Designing a minibinder against a Terrabacteria N-acetyltransferase domain

The binder covers a surface made of a helix bearing two phenylalanines, neighbouring strands with nonpolar side chains, and loops that carry both acidic and basic residues. This surface belongs to the target, an N-acetyltransferase domain-containing protein from the Terrabacteria group.

Target sequence: MDIEKIYGDLPTLETDRLILRKITGEDVEDMFSYGSNDEVSKYVSWDTHRTLEDTKEFIDFVLGQYKNKKAAPWGIEYKENGKLIGTIEYIGWQPRHNSAEIGYVLHQEYWGKGITTEAAKELLAFGFNKMELVRVQARCLTENIGSQRVMEKIGMSYEGTTRKGMFIKGKHRDLKVYSILVEEFLTS

Starting binder, a helical design of 65 residues: MRQKTVEEVVETPKFQKHSRKFGRMFESKVLDALEEGVETEEDAEEAAKSISGVSKDDLVEIFLD

Folding the sequences together gives this model.
Amino acid sequence: MDIEKIYGDLPTLETDRLILRKITGEDVEDMFSYGSNDEVSKYVSWDTHRTLEDTKEFIDFVLGQYKNKKAAPWGIEYKENGKLIGTIEYIGWQPRHNSAEIGYVLHQEYWGKGITTEAAKELLAFGFNKMELVRVQARCLTENIGSQRVMEKIGMSYEGTTRKGMFIKGKHRDLKVYSILVEEFLTS
Amino acid sequence: MRQKTVEEVVETPKFQKHSRKFGRMFESKVLDALEEGVETEEDAEEAAKSISGVSKDDLVEIFLD
Repeated sequence: MDIEKIYGDLPTLETDRLILRKITGEDVEDMFSYGSNDEVSKYVSWDTHRTLEDTKEFIDFVLGQYKNKKAAPWGIEYKENGKLIGTIEYIGWQPRHNSAEIGYVLHQEYWGKGITTEAAKELLAFGFNKMELVRVQARCLTENIGSQRVMEKIGMSYEGTTRKGMFIKGKHRDLKVYSILVEEFLTS
Repeated sequence: MRQKTVEEVVETPKFQKHSRKFGRMFESKVLDALEEGVETEEDAEEAAKSISGVSKDDLVEIFLD
């Protein structure tokens, strides 16, 4: 599968409550509202945004990826209020292995409502049906219980913990690894 | 100049600086470029064309020792 076939015109995806769409320059304030929250950035590799310019730099990077037809995130729009409330993406798509890693972040006010699970299930369907994936994995810090629950709810299986598996914010961190296979998704 | 190993790249202060701005999307782009081979400044400049928001000088420092 050619990366440009997918990312050259990133499709808009839709669920009951969500629109997964390209991020735009108009999303800066909505993204800042969750990106400036230390609880949201607690377990990710990027620093909490301190100013709107921090968020604008991130959005400009994303817009550059869209323009260059490279892998880039979907924005998660909440249909009820039209706000951007998070992002979801495939990290490290390896077409020669038909595998990718999924990652997500969500505005704290929307936690505990099944929204990340809803977005992730839609992206899994896209990955298995349109990107020819046979395996999707996710990794989280061992302390990130919320992300572990999402991985379980979308049908992933625990594979183990990679000791010092990623260098994040100046420290080597342990990561739990979960995965789901295409045959598991199709029979679920 | 030689290409850094993955371990050397991820511990480079400039890599960490940009990773803290752009997250794992940036990390993935850099690691993909290393897998394809970045052995010269010209290779790093070519990689820079697909990694927006990061200067060529920073990418040379990230990839090459």

All structures and binding outcomes here are predictions, with no experimental measurements behind them. Each candidate is made from and compared with the current lead, initially the starting binder. Replacements are always in the binder, and target residues are labelled as such.

What happens with Q16->S and R20->A?

Result: The candidate comes out far behind in the prediction. Serine loses Q16's contact with target F167. Alanine keeps the backbone hydrogen bond to target D47 but cannot reach target K169, and hydrogen bonds from binder S28, K29 and S52 also disappear. The longer side chains may help seat the binder's second helix.

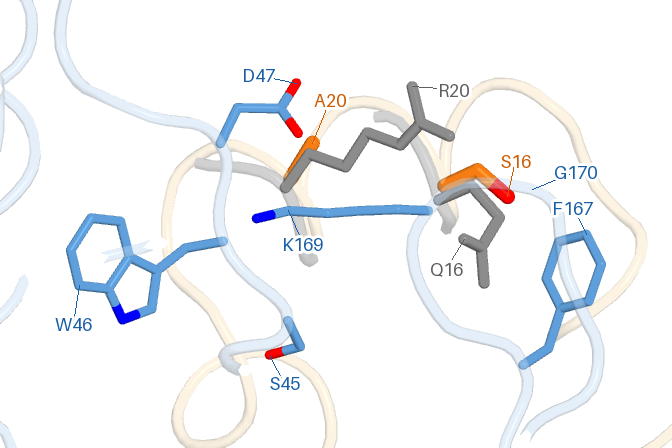
R20->A and Q16->S near target D47, F167 and K169, with old side chains gray, new ones orange and target residues blue. In every panel, a dashed line is a polar contact in that particular model; the text goes by what most predictions agree on, which may be fewer bonds.

How does a candidate with V10->A and M25->W fare?

Result: By the model, it is far less likely to bind. V10 only grazes target F167, whereas M25, in the third helix, rests against target F58, F61 and P73. Tryptophan may be too bulky there, but the candidate cannot be placed reliably enough to tell.

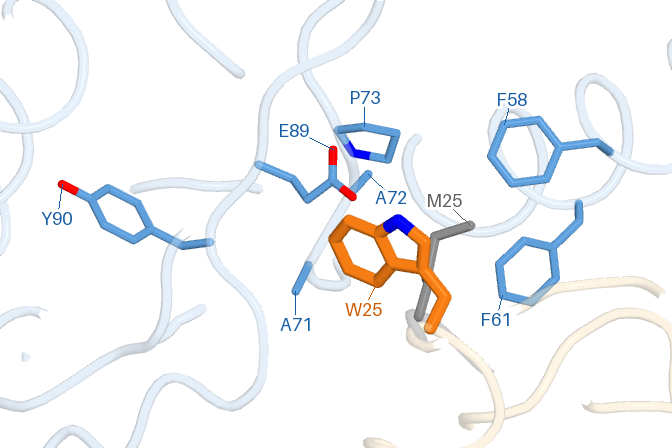
M25->W near target F58, F61 and P73.

What do R20->E and F22->L do together?

Result: They put the candidate far behind in the prediction, with no dependable binding position. Glutamate would bring negative charge near target D47, and leucine removes the ring lying against target E57, F58 and F61. Either could be responsible.

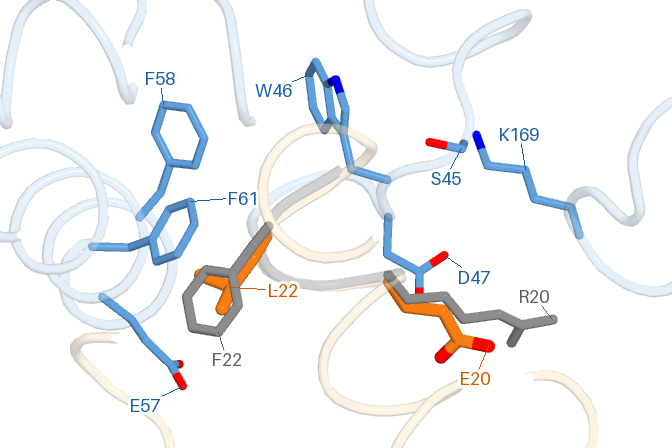
R20->E and F22->L near target D47, F58 and F61.

What follows from R20->F, K21->P and G23->A?

Result: Binding becomes far less likely, by the model, and no clear arrangement emerges. The replacements remove the arginine beside target D47 and the lysine paired with target E57, and enlarge a loop residue near target S45 and W46. Proline may also distort the second helix.

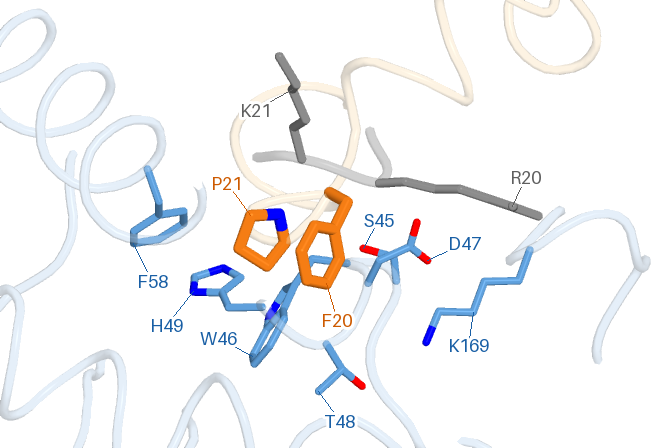
R20->F and K21->P, laid onto the lead's pose, near target D47, F58 and K169.

How do Q16->R and R20->E compare with the current lead?

Result: The pair comes out far behind in the prediction. R16 does not keep the contact with target F167. E20 retains the backbone bond to target D47 but loses target K169, and its charge probably repels the nearby aspartate.

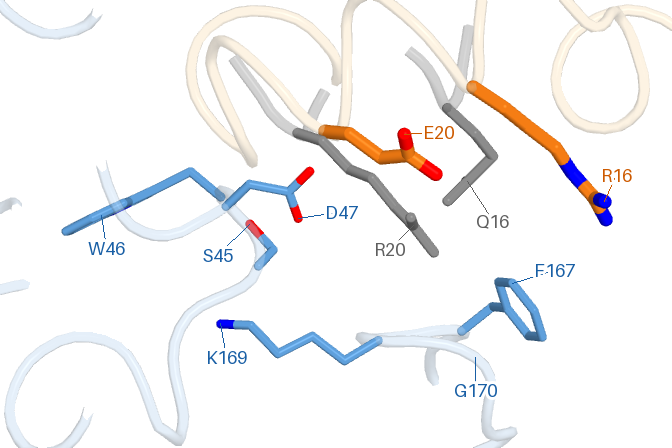
R20->E and Q16->R near target D47, F167 and K169.

What is the effect of E27->H and E35->D?

Result: The prediction is about level, so the lead stays. Histidine settles against target M166, which E27 only brushes, while the shorter D35 loses the salt bridge to target R96. Either these changes offset each other or neither matters much.

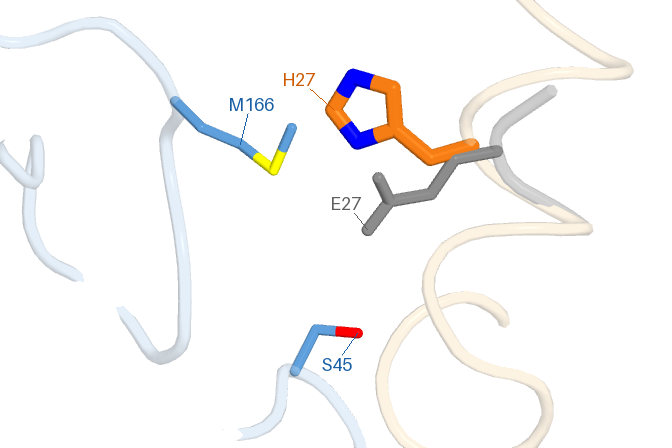
E27->H near target S45 and M166.

What happens with S19->L and K29->L?

Result: This candidate is more likely to bind, by the model, and becomes the current lead. L19 rests on target S45, which serine scarcely reaches. L29 gives up lysine's contact with target Q65 and hydrogen bond to target A71, lying against target F61 instead. Added nonpolar contact plausibly helps, though neither leucine is tested alone.

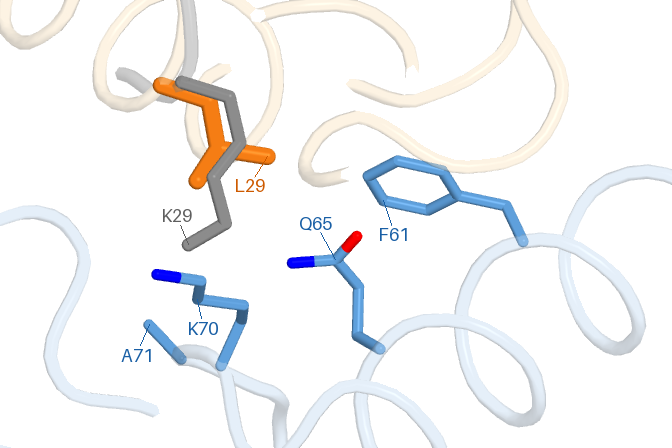
K29->L near target F61, Q65 and A71.

Where do M25->L and G53->Q leave the design?

Result: It comes out ahead in the prediction, and both replacements are carried forward. In the lead, M25 touches target A71, A72, P73 and E89; leucine keeps the alanines and trades the rest for target F61. Q53, in a loop, reaches target D60 and F61 where glycine has no lasting contact. Fuller burial of that phenylalanine may explain the gain, although binder E35 also pairs with target R96.

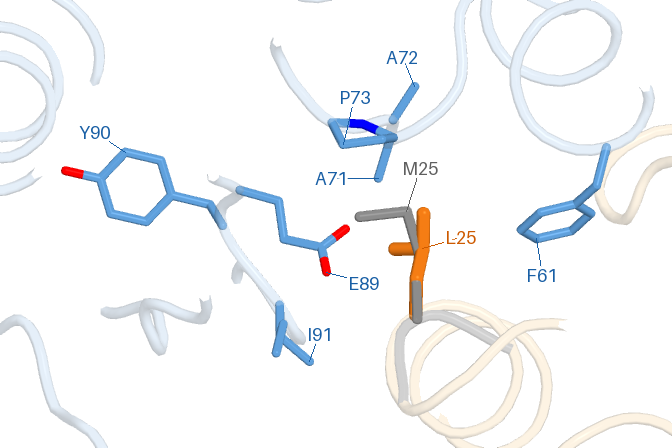
M25->L near target F61, A71, A72 and P73.

How does the design respond to K21->L and R24->K?

Result: By the model, it is about as likely to bind, and the lead is unchanged. L21 still touches target E57 without the salt bridge, suggesting that this charge pair is dispensable. K24 behaves much like arginine, contacting target I91 and M166 and pairing with target E101.

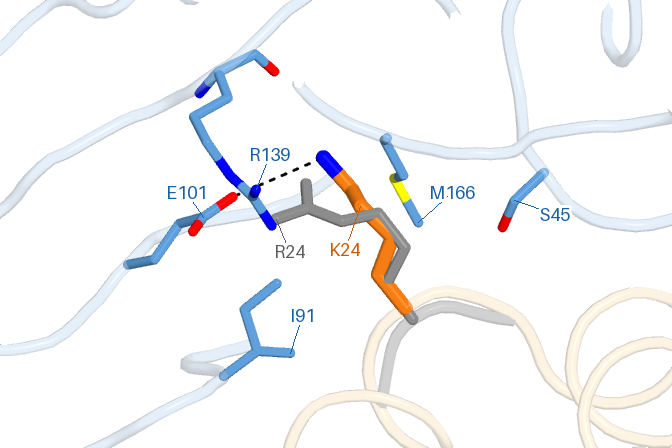
R24->K near target I91, E101, R139 and M166.

What comes of E27->G and S50->P?

Result: The candidate falls far behind in the prediction. Position 27 loses a faint contact with target M166, and position 50 leaves target K70. The binder shifts, breaking hydrogen bonds from its K49 and S52 to target N68 and F61. Both replacements sit in helices, which glycine and proline may destabilize.

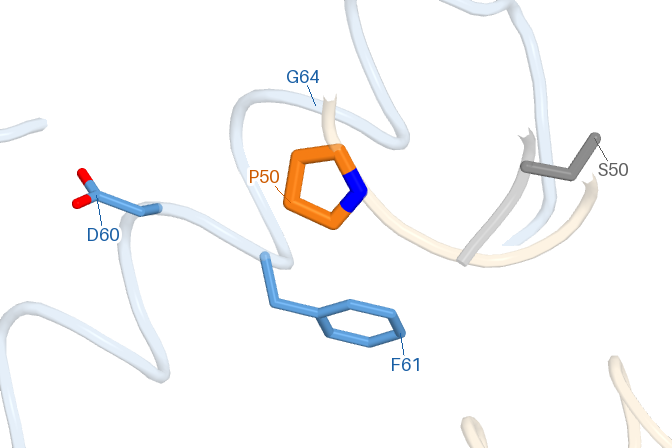
S50->P, with the lead laid onto the candidate's pose, near target D60, F61 and G64.

What do R24->E and L29->E do?

Result: They make binding far less likely, by the model. The binder sits differently, with E24 pairing with target R139 and E29 engaging target Q94 and R96. Their former contacts with target I91, M166, E101 and F61 are gone, and the new salt bridges apparently do not compensate.

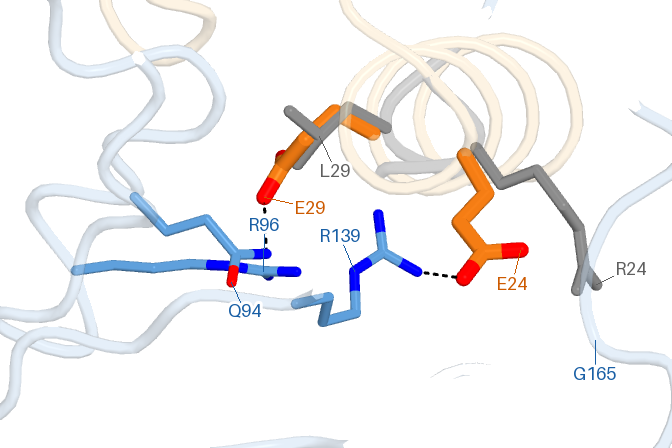
R24->E and L29->E, with the lead laid onto the candidate's pose, near target Q94, R96 and R139.

How do F22->N and I51->R fare?

Result: They come out far behind in the prediction, and the binder finds no convincing placement. I51 only skims target Q65, while F22 lies against target F58 and F61. Exchanging that ring for a small polar group is the likelier cause, though arginine may contribute.

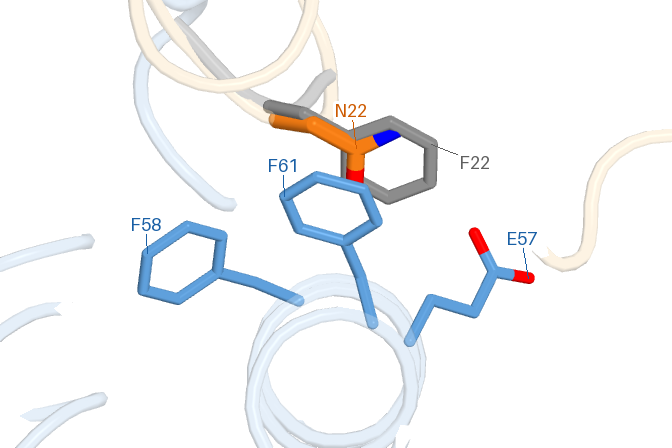
F22->N near target E57, F58 and F61.

What happens with H18->Y, R24->P and A48->S?

Result: The candidate comes out ahead in the prediction and takes over as the current lead. Positions 18 and 48 have no stable target contact before or after. P24 keeps target I91 but drops target M166, the salt bridge to target E101 and the like-charge approach to target R139. Proline may suit the start of the third helix, but the contacts alone do not explain the gain.

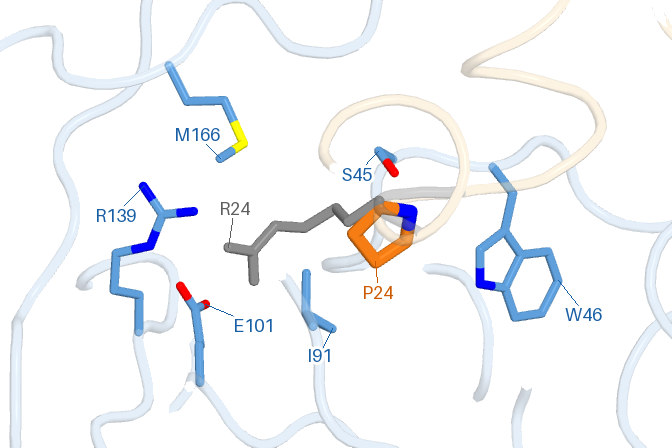
R24->P near target I91, E101, R139 and M166.

What is the effect of L29->E and I51->L?

Result: The design is less likely to bind, by the model, and the lead stands. E29 leaves target F61 to hydrogen-bond with target Q65 and touch target K70. L51 makes no lasting contact, and its binder neighbours S50 and S52 lose contacts. Again, polar interactions at position 29 seem a poor substitute for covering the aromatic ring.

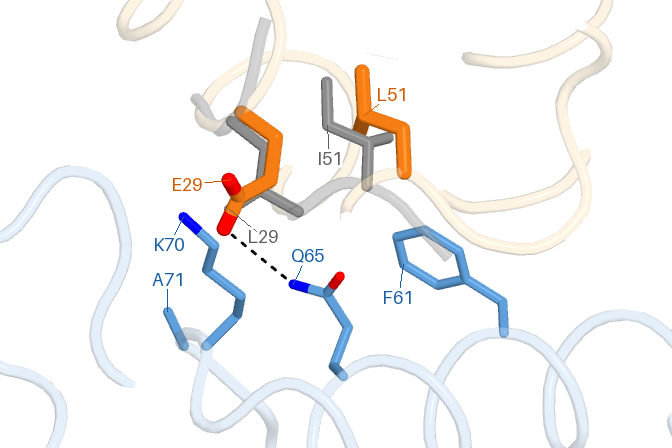
L29->E and I51->L near target F61, Q65 and K70.

Where do L25->F and F26->G place the candidate?

Result: It lands far behind in the prediction. F25 keeps target F61 and A71 and spreads onto target A72, P73, E89 and I91, yet binder S50 and S52 lose contacts. The larger ring may displace that region. Alternatively, F26, which hardly meets target F61, may support the binder's own fold.

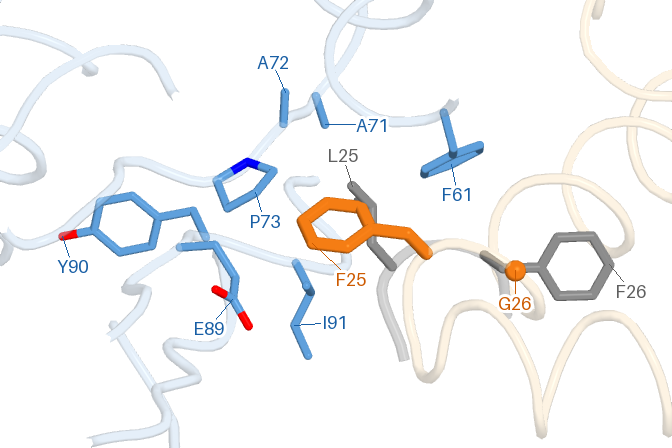
L25->F and F26->G near target F61, A71, P73 and I91.

What follows from F22->V, G23->V and S28->L?

Result: By the model, this candidate is far less likely to bind, and its placement is uncertain. V22 lacks the ring that meets target F58 and F61. The other replacements add bulk near target S45 and W46 and near target I91 and G92, where there may be little room.

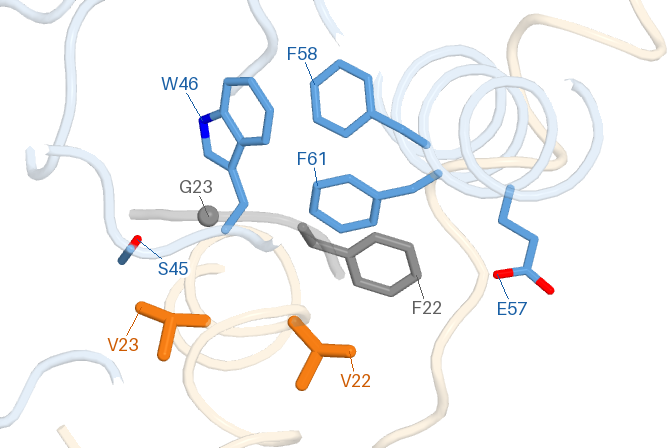
F22->V and G23->V, laid onto the lead's pose, near target W46, F58 and F61.

The best design overall carries H18->Y, S19->L, R24->P, M25->L, K29->L, A48->S and G53->Q. It comes out far ahead of the start in the prediction, with a confidently modelled interface.

Final sequence: MRQKTVEEVVETPKFQKYLRKFGPLFESLVLDALEEGVETEEDAEEASKSISQVSKDDLVEIFLD

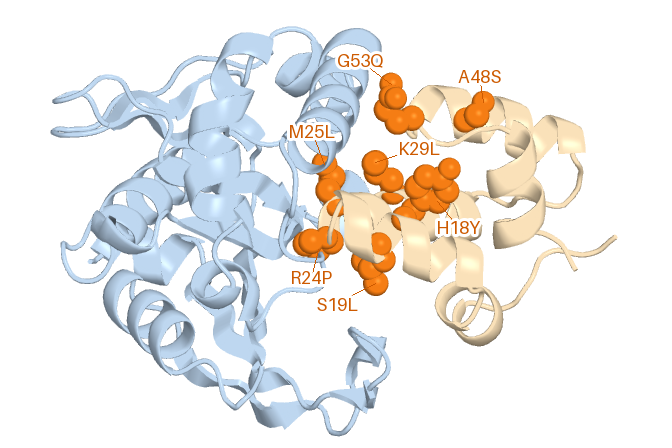
The final complex, with the target pale blue, the binder pale orange and side chains that differ from the start as orange spheres.

The predictions favor a binder that surrounds target F61 and its neighbour F58, using an aromatic ring at position 22, leucines at 25 and 29, and a loop in which S52 hydrogen-bonds to the target helix while Q53 lies against it. Along the second helix, they favor Q16 against target F167, L19 against target S45, and a long, positive R20 beside target D47. Position 24 contacts target I91 and accepts proline, arginine or lysine, while the salt bridges from positions 21 and 35 appear optional.

The predictions disfavor designs that replace R20 or F22, put large aromatics at 25 or glutamate at 24 or 29, enlarge G23, or introduce glycine at 26 or 27 or proline at 21 or 50. Because every candidate combines replacements, these preferences for single positions remain inferences.